Q: The site centres on a cysteine in a loop, followed by a methionine and two prolines. What protein is this?

A: The disulphide bond corrector protein DsbC from Terriglobus. All structures and effects described here are computed, not measured.

Q: The target's sequence is MRKVLAALAVLLISTAGATAQRPGSVQWSASVKPSAHAGEYVVELHADVESGWHVYSAKQAPGGPLPLVIRVEQGAPFSLDGAITGSNPIQHHDASFNLDTEYFTGTFLLDVPVKSTTQGPGDVPLAVRFQMCSDTTCMPPRTIHLVAKVNAS

The starting design, a 67-residue minibinder, is SEREEFLLMLIPEYKAFIKKYKNRLANGDYPSEEDKEFLEEVLEEHIAALEETLEELKEEREAEAAQ

Backbone model:
């Protein structure tokens, strides 16, 4: 008599109730680029935008989306020290606003020049106000808070 | 003030999106139940943002009047 060996497959069932996608997300982080001059620094903001979404840039036409705004927050010895630069936005017709808008997709970088009012190291508190849309849906403008650490060395 | 002018600029945008998303929900203008739930969430976020903006505007005007 032949013995039949039944292979038991272990079915792993994930029962997490999370949605397959977290719409309207962007991941922000901040770091400080090396500087040749004491008291002058560049904060590099890094953003990873969810696929299918875009974050509007600082330059927008009237009647368009709210522009990206970056502030150095009060209460620390740092201030904004020039124009914000970085990745180049794209321009496209925007059905949500019925005009051409400028925005970022995917990963992008912004360089935020700051200066120390005390010439010393410390934490640079930043507020980033931004608006993002997909092709069909816009989020309200959001403000996030980041800290960039300027080291003594 | 520049802050007051900025807050005043936000209010009509919030109101326009609130109207748009209420209309989409009322008309069933979403491809799935999951997208409906997301749209409801987004609508509530705009409503909350409008309410917060109106409160911030009130506070800004009171602070300016106290100068």
């Amino acid at each position: 008599m032949r013995k039949v060996l039944a292979a038991l497959a272990v079915l792993l069932i994930s029962t997490a109730g999370a949605t397959a996608q977290r719409p309207g997300s962007v991941q922000w982080s901040a770091s400080v680029k090396p500087s040749a001059h004491a008291g002058e620094y560049v904060v590099e903001l890094h953003a990873d935008v969810e696929s299918g979404w875009h974050v509007y840039s600082a330059k927008q036409a009237p009647g368009g989306p709210l522009p990206l705004v970056i502030r150095v927050e009060q209460g620390a010895p740092f201030s904004l020290d020039g124009a914000i630069t970085g990745s180049n936005p794209i321009q496209h017709h925007d059905a949500s606003f019925n005009l051409d808008t400028e925005y970022f997709t995917g990963t992008f970088l912004l360089d935020v020049p700051v200066k120390s009012t005390t010439q010393g190291p410390g934490d640079v508190p930043l507020a980033v106000r931004f608006q993002m849309c997909s092709d069909t849906t816009c989020m309200p403008p959001r403000t996030i808070h980041l800290v960039a650490k300027v080291n003594a060395s | 003030s520049e802050r007051e002018e900025f807050l005043l600029m936000l209010i009509p945008e919030y109101k326009a999106f609130i109207k748009k998303y209420k209309n989409r929900l009322a008309n069933g203008d979403y491809p799935s139940e999951e997208d409906k739930e997301f749209l409801e969430e987004v609508l509530e976020e705009h409503i909350a943002a409008l309410e917060e903006t109106l409160e911030e505007l009130k506070e800004e005007r009171e602070a300016e009047a106290a100068q």

Is F17H, in the binder's first helix, predicted to strengthen or weaken binding?

A: Predicted to weaken it greatly. Phe17 rests against target Phe97 and Cys138, while histidine leaves the binder with no reliable placement. This nonpolar patch probably suits a polar ring poorly.

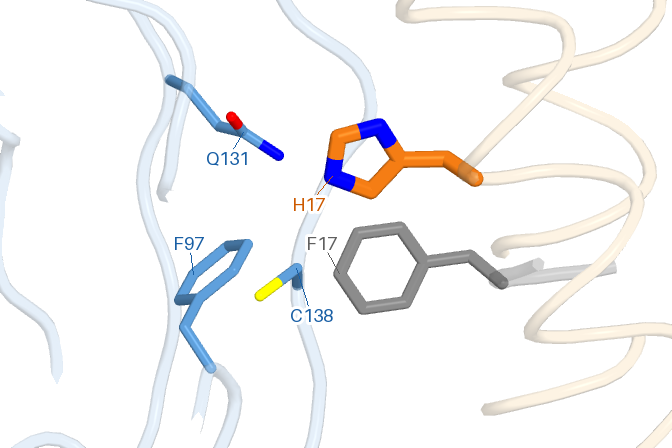
F17H near target Phe97 and Cys138, with the old side chain gray, the new one orange and target residues blue. Only one of the repeated predictions is pictured each time, with dashes for its possible hydrogen bonds; the text follows the consensus of the predictions, so the two can differ.

Q: Would E13P, one turn earlier, make a stronger or weaker binder?

A: Much weaker, by prediction. Glu13 touches target Leu66 and hydrogen-bonds to Gln131. With proline the docking becomes uncertain, plausibly because it lacks the backbone NH that a helix needs.

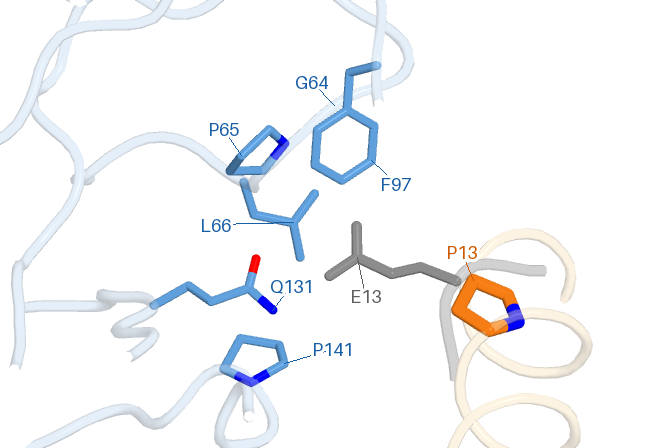
E13P near target Leu66 and Gln131.

Q: What's the likely effect of F17M?

A: A large predicted loss, with no dependable fit. Methionine is nonpolar but flexible, so target Phe97 and Cys138 may need the flat phenyl ring as well as hydrophobicity.

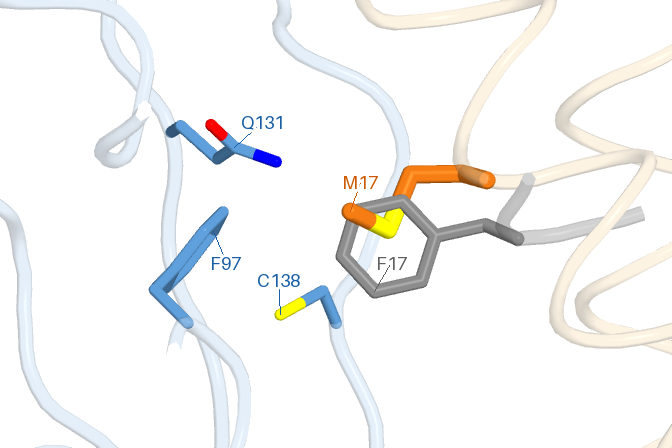
F17M beside target Phe97 and Cys138.

Q: Is L10M, also in the first helix, favourable?

A: No, it is predicted to be very unfavourable. Leu10 meets target Leu66, and the methionine variant finds no clear position. Leucine's compact, branched shape may fit better.

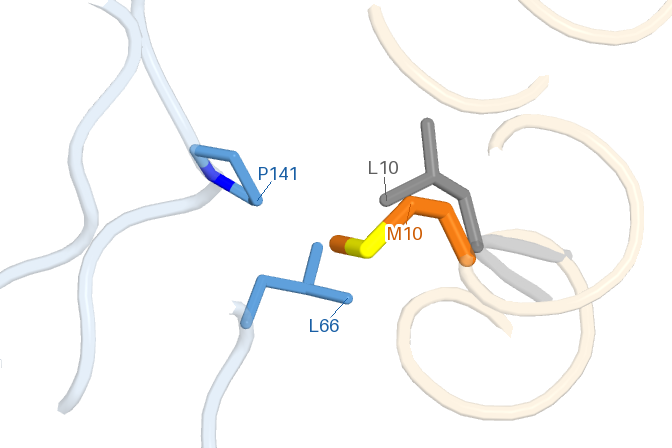
L10M laid onto the earlier design's pose, near target Leu66 and Pro141.

Q: Does V42Y, in the second helix, strengthen or weaken binding?

A: It is predicted to weaken it sharply. Val42 sits against target Thr137 and Met139. Tyrosine probably crowds that space, and the complex becomes uncertain.

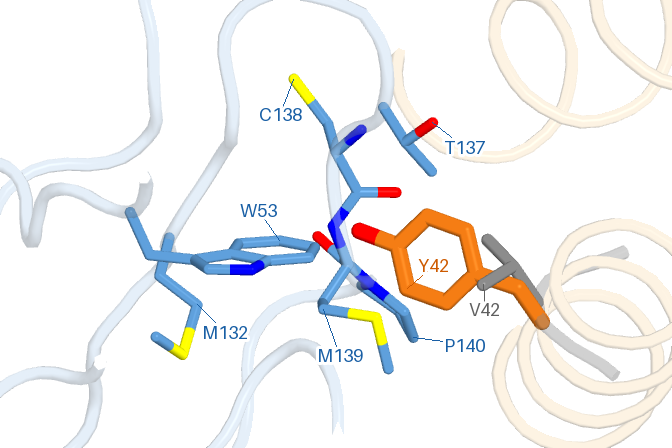
V42Y near target Thr137 and Met139.

Q: With F38V, a turn earlier, is the binder stronger or weaker?

A: Stronger in the prediction. Phe38 touches target Pro23, Trp53, Thr137 and Met139, whereas valine keeps only Pro23. However, binder Glu41 and Val42 now reach Pro23, and Glu45 reaches Met139, though Glu13 loses its bond to Gln131. The smaller residue may let the helix settle differently. This variant becomes the baseline.

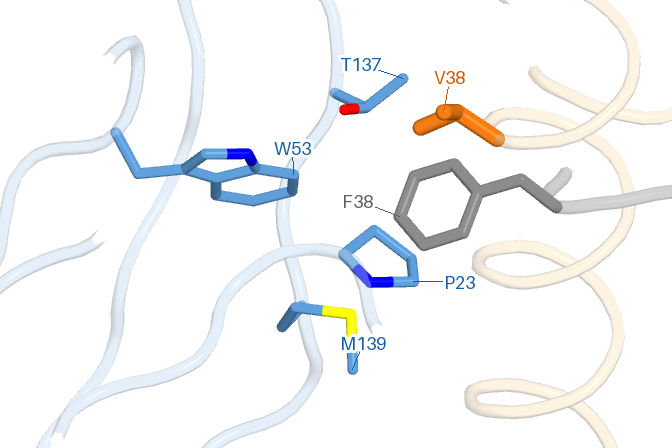
F38V with target Pro23, Trp53, Thr137 and Met139.

Q: What's the likely effect of F17I?

A: A steep predicted loss, leaving no trustworthy arrangement. Like histidine and methionine, isoleucine apparently cannot replace a phenyl ring against target Phe97 and Cys138.

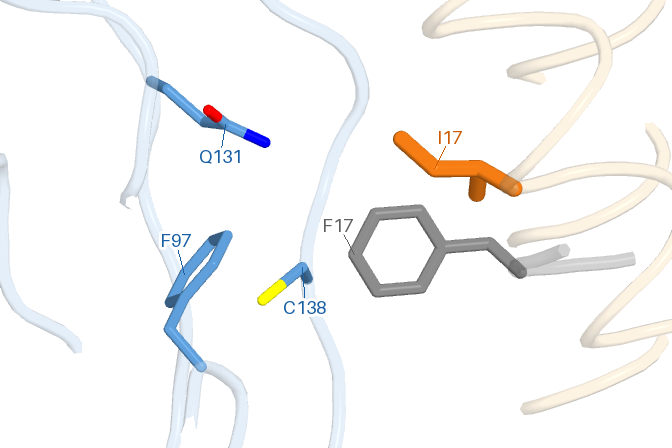
F17I beside target Phe97 and Cys138.

Q: Is V42P a favourable change?

A: No, it is strongly unfavourable as modelled. Val42 now touches target Pro23, Thr137 and Met139. Proline leaves the docking unresolved, probably by distorting the helix.

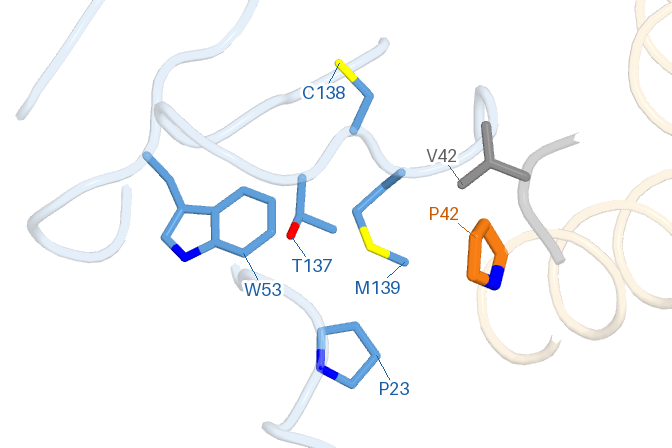
V42P near target Pro23, Thr137 and Met139.

Q: Is E45M, in the second helix, predicted to strengthen or weaken binding?

A: Predicted to weaken it greatly. Methionine keeps glutamate's contacts with target Met139 and Pro140. Binder Glu13 regains its bond to Gln131, but Leu10 loses Leu66 and Ala49 loses Pro140. Removing a negative charge near target Arg22 may also matter.

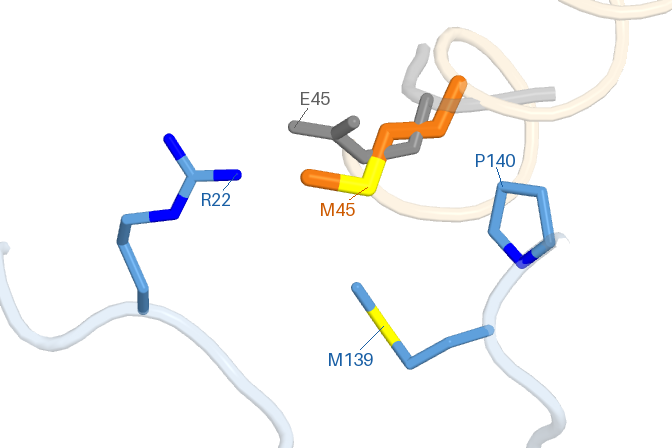
E45M with target Arg22, Met139 and Pro140.

Q: Would A49E, one turn further on, make a stronger or weaker binder?

A: Far weaker, by prediction. Ala49 lies against target Pro140, and glutamate gives no settled fit. A longer, charged side chain probably suits that close nonpolar contact poorly.

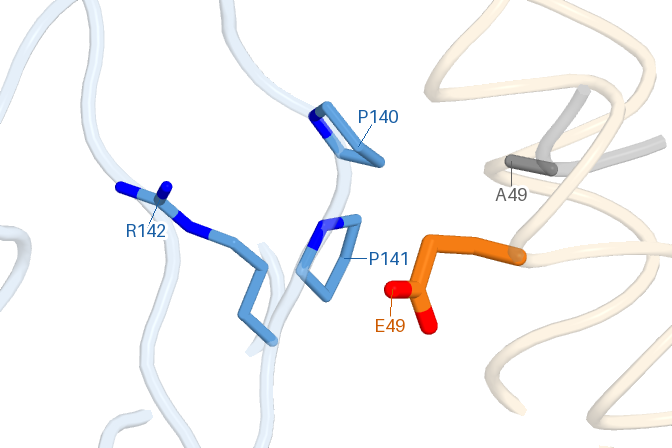
A49E near target Pro140, Pro141 and Arg142.

Q: What's the likely effect of E13M?

A: A predicted gain. In the baseline, Glu13 has no consistent partner, while methionine reaches target Pro141. Replacing an idle charge with a nonpolar chain beside a proline ring plausibly helps. The edit joins F38V in the baseline.

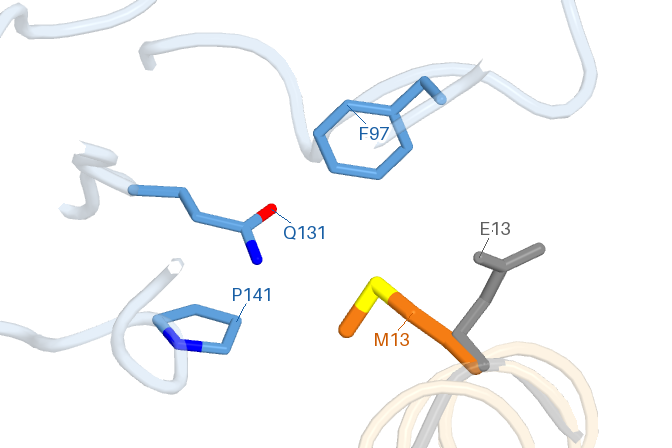
E13M near target Gln131 and Pro141, with the old binder laid onto the new pose.

Q: Is L39F, in the second helix, favourable?

A: No, it is predicted to be very harmful. Leu39 only grazes target Thr137, yet phenylalanine makes the whole placement doubtful. So faint a contact doesn't explain the result.

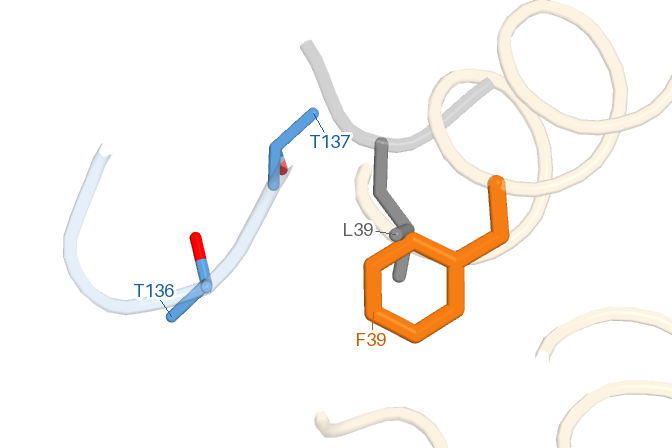
L39F near target Thr136 and Thr137.

Q: Does Y21Q, in the first helix, strengthen or weaken binding?

A: It is predicted to weaken it severely. Tyr21 leans on target Thr137 and hydrogen-bonds to the Cys138 backbone. Glutamine bonds to Thr137 instead, and binder Leu39 gains contact there. These seem poor substitutes for the ring and its backbone bond.

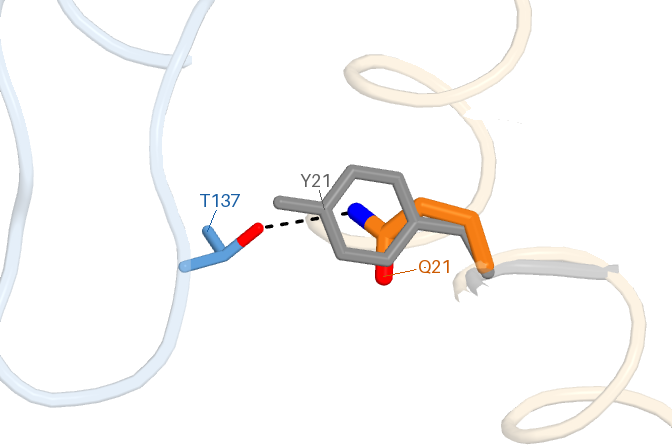
Y21Q beside target Thr137, with the old binder laid onto the new pose.

Q: With H46W, in the second helix, is the binder stronger or weaker?

A: Stronger, as modelled. His46 touches target Met139 and Pro140. Tryptophan keeps both, extends to Cys138 and hydrogen-bonds to its backbone, although binder Tyr14 loses Pro140. The indole's broad face and NH donor seem to suit this loop. The baseline now includes H46W.

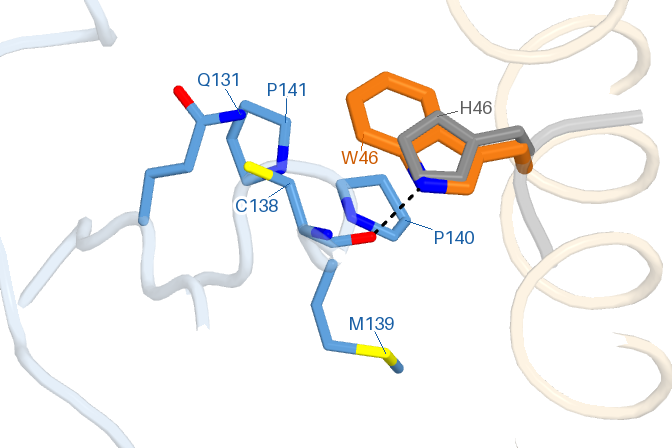
H46W against target Cys138, Met139 and Pro140.

Q: What's the likely effect of V42F?

A: A large predicted loss. Phenylalanine keeps valine's contacts with target Pro23 and Met139 and adds Trp53 and Thr137, but binder Glu41 loses Pro23. As with tyrosine, the bulk may push the helix out of place.

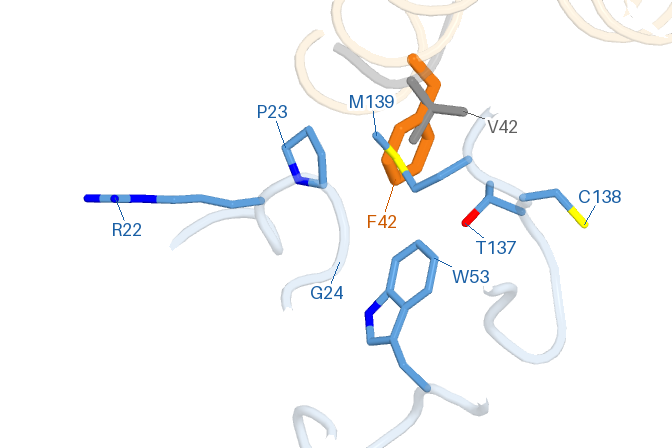
V42F among target Pro23, Trp53, Thr137 and Met139.

Q: Is V38F, restoring the original residue, favourable?

A: It is predicted to be neutral. Phenylalanine adds target Trp53 and Thr137 to Pro23, while binder Glu41 loses Pro23. Valine's earlier advantage thus seems to depend on the surrounding sequence. The baseline keeps Val38.

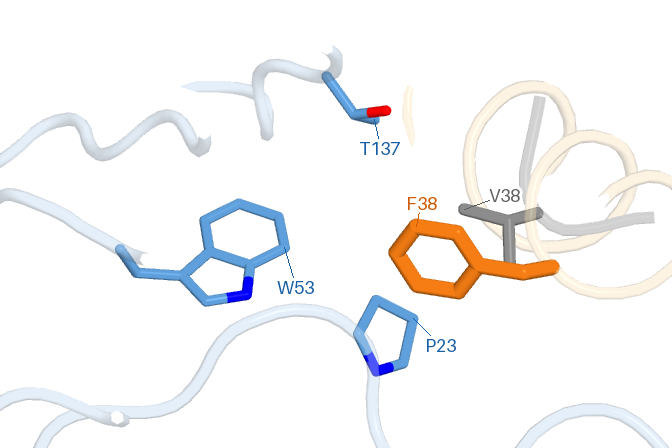
V38F near target Pro23, Trp53 and Thr137.

Q: Is E64K, near the binder's C-terminus, predicted to strengthen or weaken binding?

A: Neither; predicted binding stays about the same. Both residues lack a lasting target contact, so the charge reversal is probably too remote to matter. It isn't kept.

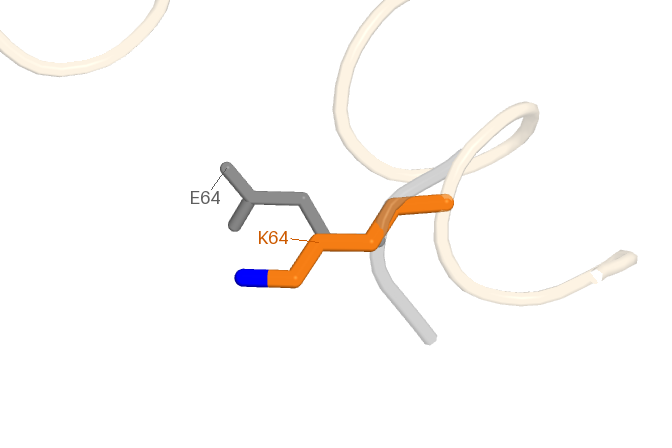
E64K, with no target residue close enough to draw.

Q: Would E41K, in the second helix, make a stronger or weaker binder?

A: Neither; the prediction is comparable to before. Both side chains touch target Pro23, presumably through their carbon stems, whatever the charge. Glu41 stays.

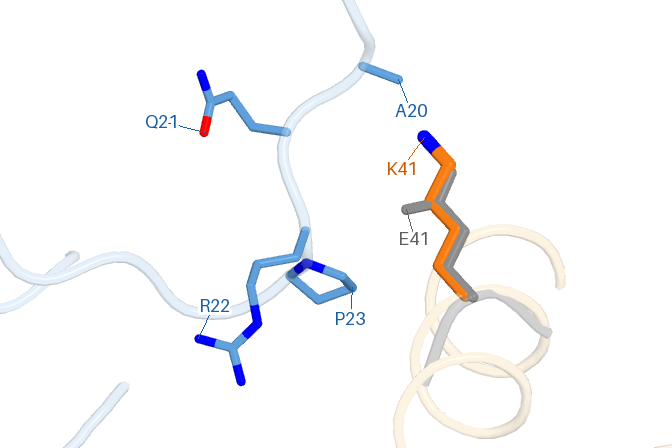
E41K near target Arg22 and Pro23.

Q: What's the likely effect of M13F?

A: No real predicted change. Met13 by now only brushes target Gln131, while phenylalanine reaches Leu66, Phe97, Gln131 and Pro141. The contacts don't explain why that brings no gain. Met13 stays.

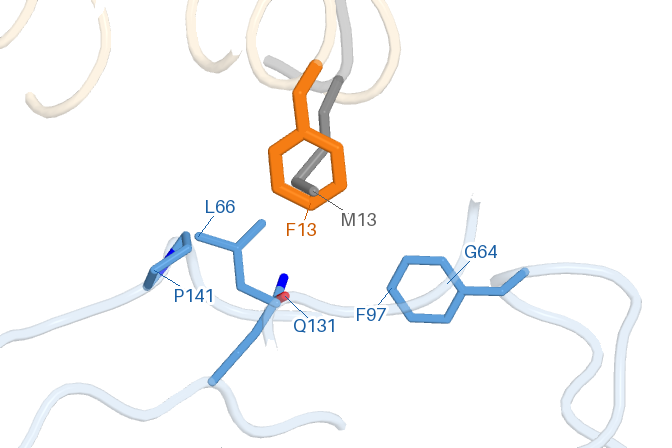
M13F among target Leu66, Phe97, Gln131 and Pro141.

Q: Which design is best overall?

A: The one carrying F38V, E13M and H46W. Its modelled interface is confident, and it is predicted to bind far better than the start.

Its sequence is SEREEFLLMLIPMYKAFIKKYKNRLANGDYPSEEDKEVLEEVLEEWIAALEETLEELKEEREAEAAQ

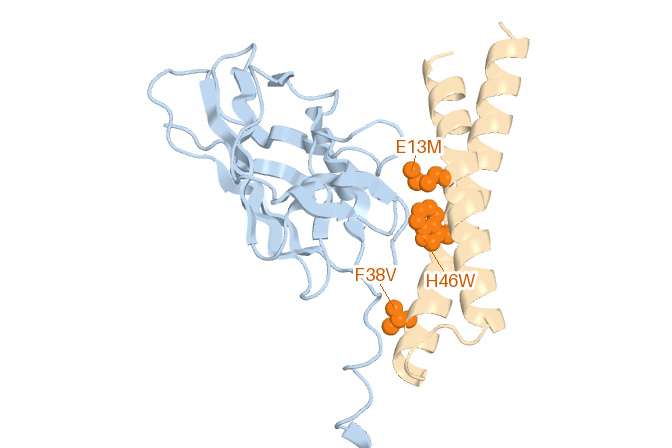
The final complex, with the target pale blue, the binder pale orange and the side chains changed from the start as orange spheres.

Q: What does this target want from a binder?

A: The predictions favour two intact helices gripping the target loop from Thr136 to Pro141. The Cys138 backbone takes hydrogen bonds from binder Tyr21 and Trp46, whose rings also cover the loop. Binder Phe17 lies against target Phe97 and Cys138, and no replacement tried comes close.

Around these, the predictions favour binder Leu10 against target Leu66, a small Val42 against Pro23 and Met139, and Ala49 against Pro140. Binder Glu45 covers Met139 and Pro140 and forms a salt bridge with target Arg22 in the final model. Binder Phe6 meets Leu66 and Arg129, Tyr14 meets Pro141, and Arg24 bonds to the Thr136 backbone, though these three go untested.

There is more freedom at binder position 13, which takes methionine or phenylalanine, at 38, which takes valine or phenylalanine in the final setting, and at 41 and 64, which take either charge. The predictions disfavour proline within the helices, aromatic bulk at 39 or 42, glutamate at 49, and giving up Leu10, Phe17, Tyr21 or Glu45. Extra contacts alone do not ensure better predicted binding.